The starting design is an 85-residue helical minibinder against IcaR, a transcriptional repressor of the icaADBC biofilm operon.

Target sequence: MPKLYPGYRDEIRKKIVSEAFTVFLAKGFEKTTMDDIAARLGVTKPAIYRYYKNKEELFIAAGAEAMVEEFKQVFTTSFSSGDLITGAGLFFDGHVVIHQKYAAVAKDIESIISRDRSLHDGVAGIHEEGQEFMLQFFREQKRLGTIRSPLSEIDLSVLCSALMHGLMGAVSSGMDPAEAKRLWLLGFARFADVRTGKKK

Starting binder: MSEEVFRVALKIIKLLKKNKFDKVAKIFKKEKKKDAKEGFEALQIAAVAFVTKDEELIDSAGKRGLISEELAKELKKLLREELSE

Here is the predicted structure of the unmutated complex.
Amino acid sequence: MPKLYPGYRDEIRKKIVSEAFTVFLAKGFEKTTMDDIAARLGVTKPAIYRYYKNKEELFIAAGAEAMVEEFKQVFTTSFSSGDLITGAGLFFDGHVVIHQKYAAVAKDIESIISRDRSLHDGVAGIHEEGQEFMLQFFREQKRLGTIRSPLSEIDLSVLCSALMHGLMGAVSSGMDPAEAKRLWLLGFARFADVRTGKKK
Amino acid sequence: MSEEVFRVALKIIKLLKKNKFDKVAKIFKKEKKKDAKEGFEALQIAAVAFVTKDEELIDSAGKRGLISEELAKELKKLLREELSE
Repeated sequence: MPKLYPGYRDEIRKKIVSEAFTVFLAKGFEKTTMDDIAARLGVTKPAIYRYYKNKEELFIAAGAEAMVEEFKQVFTTSFSSGDLITGAGLFFDGHVVIHQKYAAVAKDIESIISRDRSLHDGVAGIHEEGQEFMLQFFREQKRLGTIRSPLSEIDLSVLCSALMHGLMGAVSSGMDPAEAKRLWLLGFARFADVRTGKKK
Repeated sequence: MSEEVFRVALKIIKLLKKNKFDKVAKIFKKEKKKDAKEGFEALQIAAVAFVTKDEELIDSAGKRGLISEELAKELKKLLREELSE
């Protein structure tokens, strides 16, 4: 049955990534073996090696996919209320949580890539996926008239992403998250020229 | 921070203060083609500097480790140079 329908191989890959990430979170990257992951999945190691060359490649894929998926969920939830400034504030709060939750994972990914630069493409692809998600959001907000900036959705995505990442770095270095949130909201509103429902 | 990243950040800060966001995006795209990491780093520095207005807060943030002391020093220099221009 699994071999008989479109997308079967991608479903297997996604399951490998998801279960591997669970093991990595429980045991840490260094203590996790490919045997541990195979055992959890109920498969042989060769079945996993058909998708991922080694533990490092699997960890990067698993960590990067987990971060992007949680980013998308927090983003969607934060902006569900329809008020963009409220949504931007909620998104900042959620992004701080994601940043803290995945700090060790991100550090391990950076360390692995510093030792083997050929693994960078896996992170780059996931970064591009997150960018495309934000492009679609800004395009829709401009269509609705809630964002009035003359900037393209690409330029908005880039500027807002750069500000958020810079402020996450500042928070990691000791900046008060409340001050960083205030600065985020100031920059977001100025880049996007946001109109509120109550005031013009 | 490399001298190239710093120079790109200075250009971006000046344009951000004048609301020339289209030109900021053009500079970022050019620098990203040369080195994506350095281009994004320059934009991060510029974006944080753009929203930080108070030199006393910048000093406090640097001394308390909220931003690097070197970044704090360069941001204050940029604010003073923009006023003299």

The binder rests its second and third helices on a largely nonpolar, helical face of IcaR. Helix 3 covers target Ala162, Leu163 and Gly166, while helix 2 reaches target Leu151, Asp155 and Phe191. Every structure and change in binding described here is a computed prediction, not a measurement.

## Mutant 1

Problem: Binder Gln44 touches target Ala162, His165 and Gly166, and binder Ala47 touches target Leu163. Rank Q44Y with A47W against the start: which is predicted to bind more strongly?

Solution: The mutant, which becomes the running best. The binder shifts, and its Tyr44 meets target Gly166 and Ala170. Its Trp47 reaches target Leu163, Leu183, Leu186, Gly187, Arg190 and Phe191, hydrogen bonding to the Leu183 backbone. Extra buried surface probably helps, though neither substitution is tested alone.

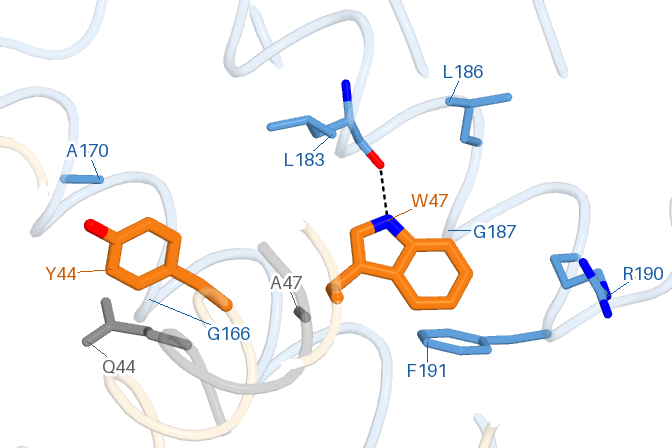
A47W and Q44Y near target Gly166, Leu183 and Phe191, with old side chains gray, new ones orange and target residues blue. The close-ups each come from a single predicted structure, whose polar contacts are dashed; a bond that most other predictions lack is treated as absent in the text.

## Mutant 2

Problem: Binder Phe21 lies against target Leu151, Arg190 and Phe191, and binder Phe28 against target Val158 and Ala162. True or false: F21S with F28L would favor binding.

Solution: False; it is predicted to disfavor binding greatly. No reliable pose emerges, so the loss of aromatic packing along helix 2 is only a possible cause.

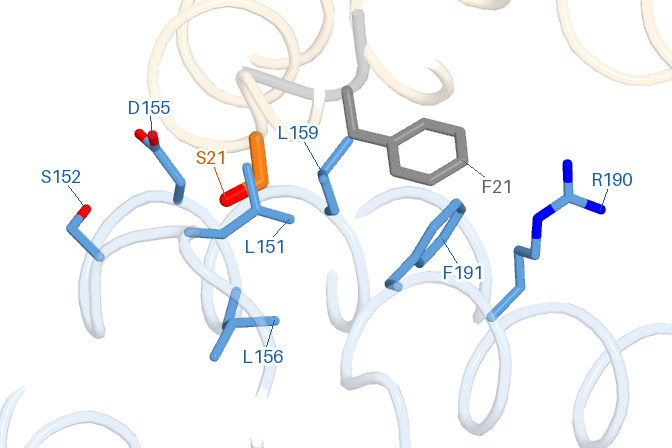
F21S overlaid on the earlier pose, near target Leu151, Arg190 and Phe191.

## Mutant 3

Problem: F21S removes the same ring, while Y44H replaces the tyrosine on target Gly166 and Ala170. Better, worse or tie?

Solution: Far worse in the prediction, with no dependable placement. Smaller, more polar side chains may give up too much packing.

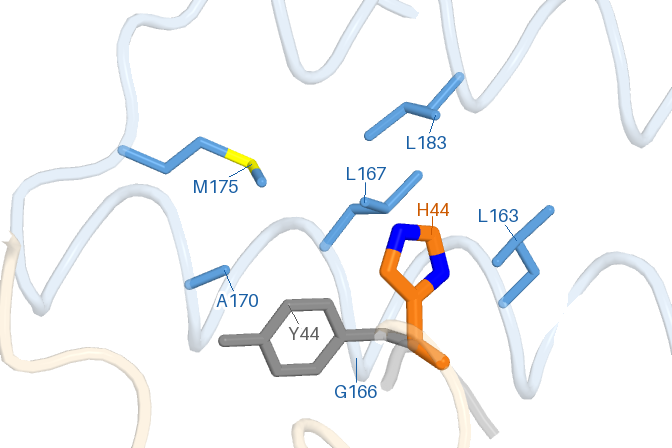
Y44H overlaid on the earlier pose, near target Gly166 and Ala170.

## Mutant 4

Problem: Binder Leu43 touches target Ala162 and Leu163, and binder Tyr44 covers target Gly166 and Ala170. Is L43Y with Y44E harmful or helpful?

Solution: Very harmful, as modelled, and the pose is uncertain. Tyrosine might crowd the interface, and glutamate brings a charge to a nonpolar patch.

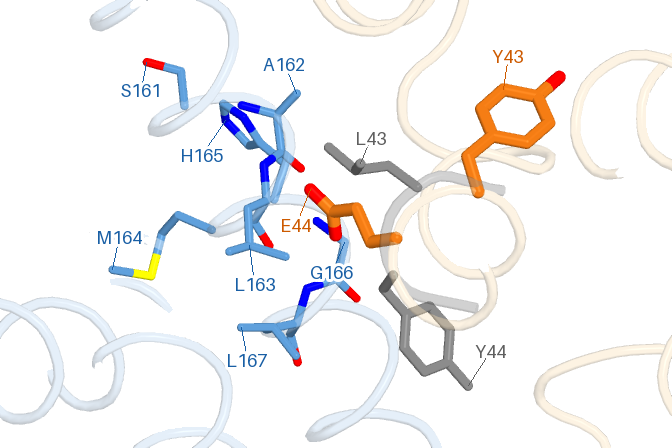
Y44E and L43Y overlaid on the earlier pose, near target Ala162, Leu163 and Gly166.

## Mutant 5

Problem: Binder Lys29 forms a salt bridge with target Asp155, and binder Phe40 touches target Ala162 and His165. Which should bind more strongly, K29G with F40M or the running best?

Solution: The running best, by a wide predicted margin. The mutant has no trustworthy pose, but glycine cannot make the salt bridge and may loosen helix 2.

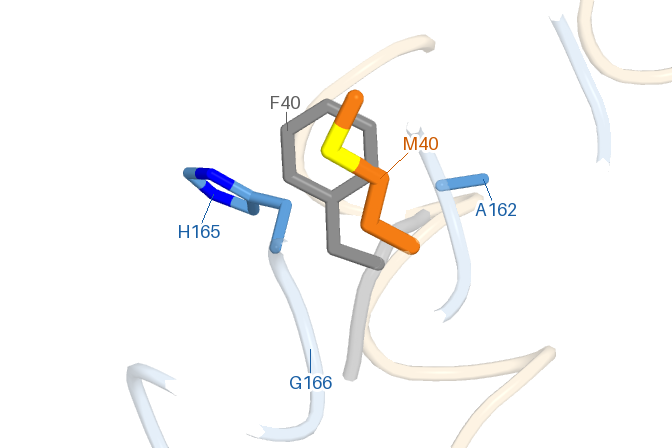
F40M beside target Ala162, His165 and Gly166.

## Mutant 6

Problem: Binder Lys29 pairs with target Asp155, while the binder's Tyr44 and Trp47 span the surface from target Gly166 to Phe191. True or false: K29R, Y44Q and W47F together would favor binding.

Solution: True; the predicted gain is large, and all three carry forward. In a shifted pose, binder Arg29 keeps the salt bridge and touches target Ile154 and Val158. The restored Gln44 meets target Ala162, and binder Phe47 settles among target Leu159, Ala162, Leu163 and Phe191. Binder Lys37 also gains a salt bridge to target Glu110. The new seating may matter more than the tryptophan's wider reach.

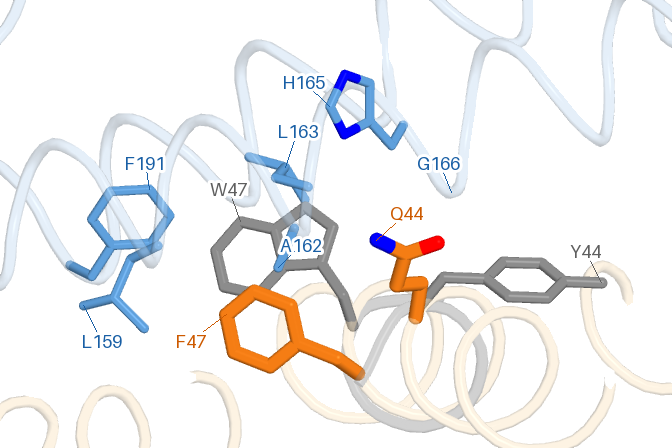
W47F and Y44Q near target Leu159, Ala162 and Phe191, with the old binder overlaid on the new pose.

## Mutant 7

Problem: Binder Gln44 touches target Ala162, and binder Ile45 touches target Gly166. Tag Q44E with I45Y as better, worse or tie.

Solution: Much worse, by prediction. Binder Glu44 adds contact with target His165, and binder Tyr45 hydrogen bonds to the target's Gly169 backbone, but some packing is lost at binder Phe21 and Val51. Partly burying a charge may cost more than the new contacts return.

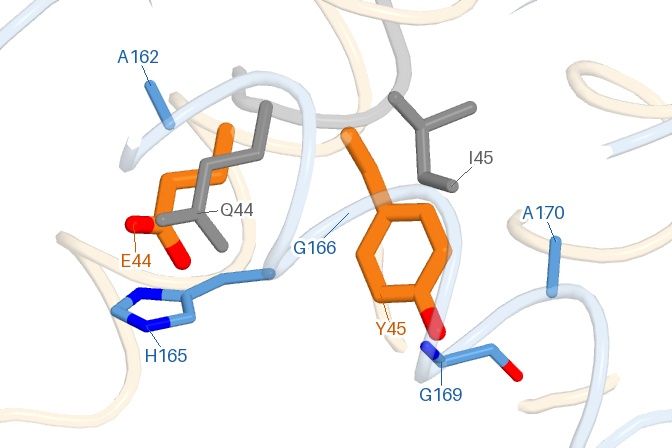
I45Y and Q44E beside target Ala162, His165 and Gly169.

## Mutant 8

Problem: Binder Phe21 now touches target Leu151, Leu159, Arg190 and Phe191. Leu66, in a binder loop, touches target Gly169, Ala170 and Ser173. Is F21G with L66S harmful or helpful?

Solution: Harmful, the prediction suggests. Gly21 only grazes the target and Ser66 makes no lasting contact, so lost nonpolar packing is the likely cause.

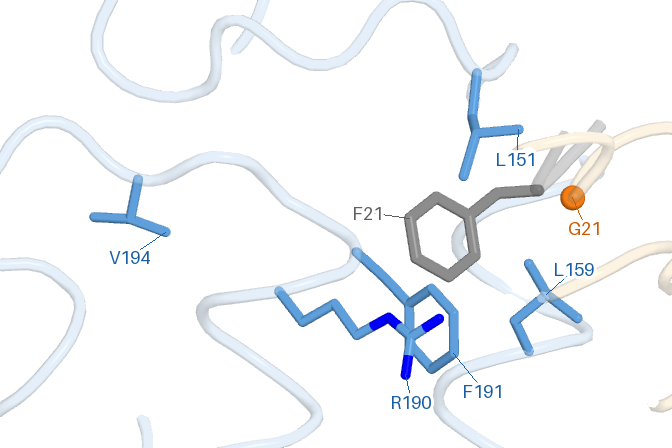
F21G near target Leu151, Leu159 and Phe191.

## Mutant 9

Problem: Binder Lys20 has no stable contact, binder Asp22 brushes target Leu151 and Asp155, and binder Leu57 rests on target Met175. Rank K20V, D22Q and L57M together against the running best.

Solution: The running best is predicted to bind far more strongly. The mutant cannot be placed reliably, and contacts do not explain so large a drop.

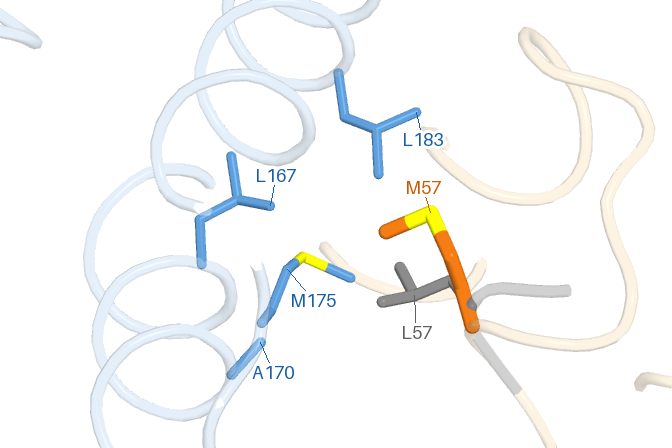
L57M overlaid on the earlier pose, near target Met175 and Leu183.

## Mutant 10

Problem: Binder Asp54, in a loop, touches target Leu183, while Ser60 on binder helix 4 has no regular partner. True or false: D54S with S60F would favor binding.

Solution: True, as computed, and both join the running best. Binder Ser54 stays on target Leu183, and binder Phe60 covers target Ala170, Ser173, Gly174 and Met175. The ring plausibly extends the interface, though removing a charge beside leucine could also help.

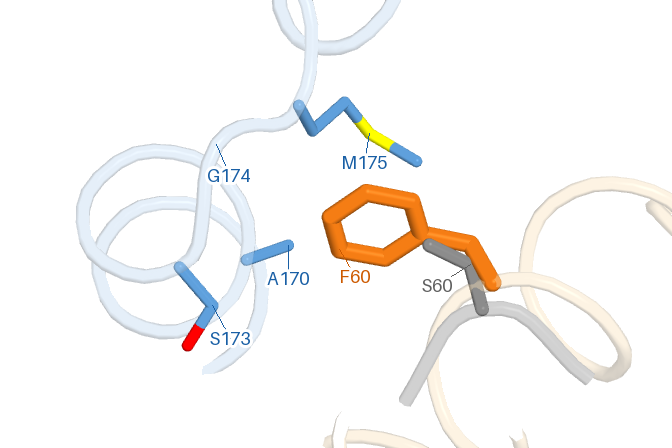
S60F beside target Ala170, Ser173, Gly174 and Met175.

## Mutant 11

Problem: Binder Ile45 sits on target Gly166, and binder Leu57 on target Met175 and Leu183. Is I45M with L57D better, worse or a tie?

Solution: Predicted to be far worse. Binder Met45 adds contact with target Ala170, but binder Asp57 loses the leucine's packing and lies near target Glu179. Trading nonpolar contact for charge repulsion probably hurts.

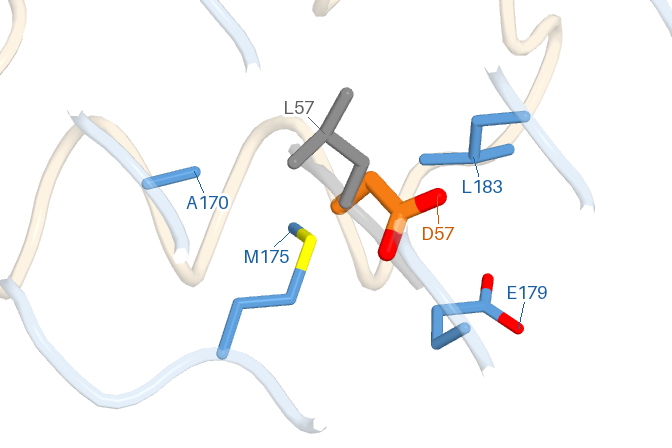
L57D near target Met175, Glu179 and Leu183.

## Mutant 12

Problem: Binder Phe21 occupies the patch around target Leu159, and the binder's Ile45 and Val48 cover target Leu163, Gly166 and Leu167. Are F21M, I45Y and V48W together harmful or helpful?

Solution: Very harmful, by prediction. Binder Met21 loses target Leu159, binder Tyr45 scarcely makes contact, and binder Trp48 adds target Gly166. Binder Phe47 leaves target Leu163, and binder Asn19 loses its hydrogen bond to target Arg190. Bulk on helix 3 may disturb the fit.

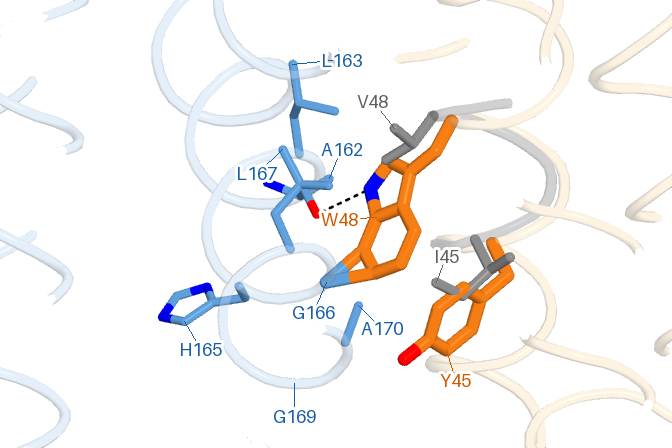
V48W and I45Y near target Leu163, Gly166 and Leu167.

## Mutant 13

Problem: Binder Leu16 grazes target Arg190. The binder's Arg64 and Leu66 touch target Ser173, with the arginine hydrogen bonding to its backbone. Which should bind more strongly, the running best or the L16F, R64Q and L66F mutant?

Solution: The running best, by a large computed margin. Binder Phe16 meets target Arg190 and Phe191, and binder Phe66 stays on target Ser173. However, hydrogen bonds from binder positions 19 and 64 disappear, which may outweigh the added packing.

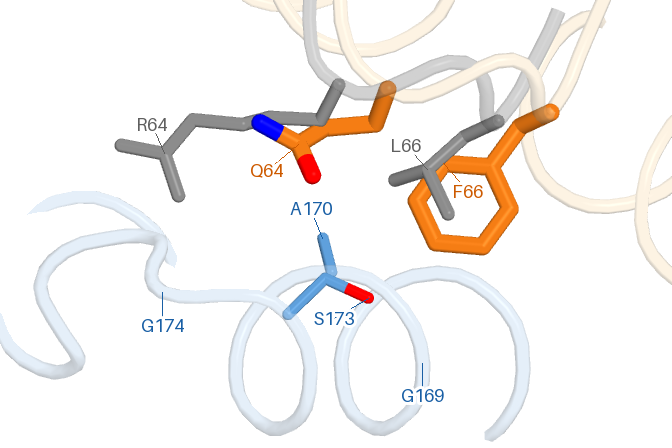
L66F and R64Q near target Ala170 and Ser173.

## Mutant 14

Problem: Binder Phe21 and Val51 both touch target Phe191, and the valine's backbone hydrogen bonds to target Arg190. True or false: F21N with V51I would favor binding.

Solution: False; predicted binding is about the same, and neither is kept. Binder Asn21 retains target Leu151 and Phe191, while binder Ile51 keeps the backbone bond and adds packing against target Arg190. Isoleucine may offset the missing ring, or the ring may matter less than earlier mutants suggest.

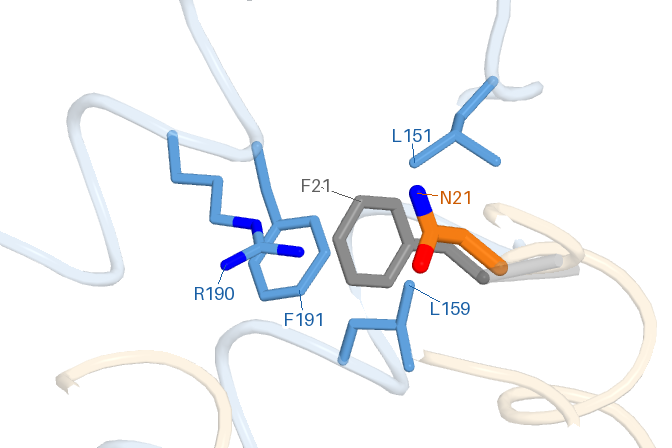
F21N near target Leu151, Leu159, Arg190 and Phe191.

## Mutant 15

Problem: Binder Leu57 touches target Met175 and Leu183, and binder Phe60 covers target Ala170 and Ser173 through Met175. Tag L57F with F60Y: better, worse or tie?

Solution: A predicted tie, so the running best stands. Binder Phe57 adds target Leu167 and Ala170, and binder Tyr60 hydrogen bonds to target Ser173 and the adjoining backbone. These bonds may merely replace bonds to water.

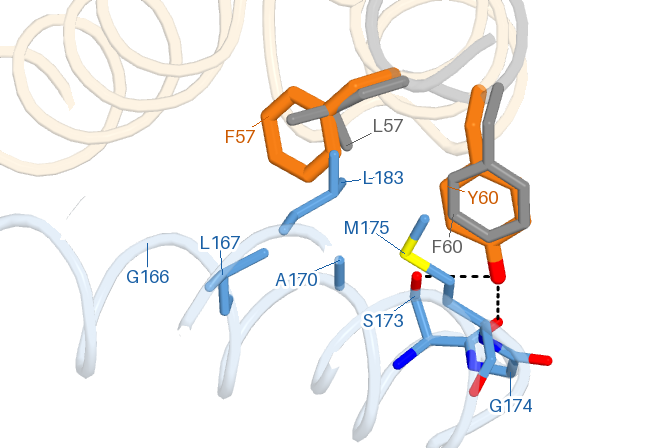
F60Y and L57F near target Leu167, Ser173 and Met175.

## The final design

The overall best is mutant 10, which carries K29R, A47F, D54S and S60F relative to the start. It is predicted to bind far more strongly than the starting design, with a confidently modelled interface.

Final binder: MSEEVFRVALKIIKLLKKNKFDKVAKIFRKEKKKDAKEGFEALQIAFVAFVTKSEELIDFAGKRGLISEELAKELKKLLREELSE

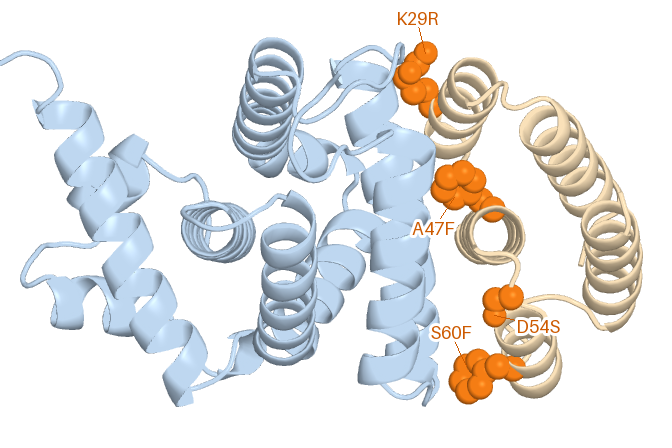
The final complex, with IcaR pale blue, the binder pale orange and side chains that differ from the start as orange spheres.

The predictions favor a nonpolar core, with binder Phe47 and Val48 over target Leu159, Ala162, Leu163, Leu167 and Phe191. Around it, they favor positive side chains at binder positions 29 and 37, facing target Asp155 and Glu110. Near target Met175, they favor an aromatic ring at binder position 60 and leucine or phenylalanine at 57. Binder Phe21 covers target Leu151, although asparagine is tolerated there alongside V51I.

The cautions are tentative, because every substitution comes in combination. On the binder, the predictions disfavor mutants with acidic residues at 44 or 57, tyrosine or methionine at 45, tryptophan at 48, serine at 21, or glycine in helix 2. They favor preserving the hydrogen bonds to target Arg190 and Ser173 over simply adding bulk.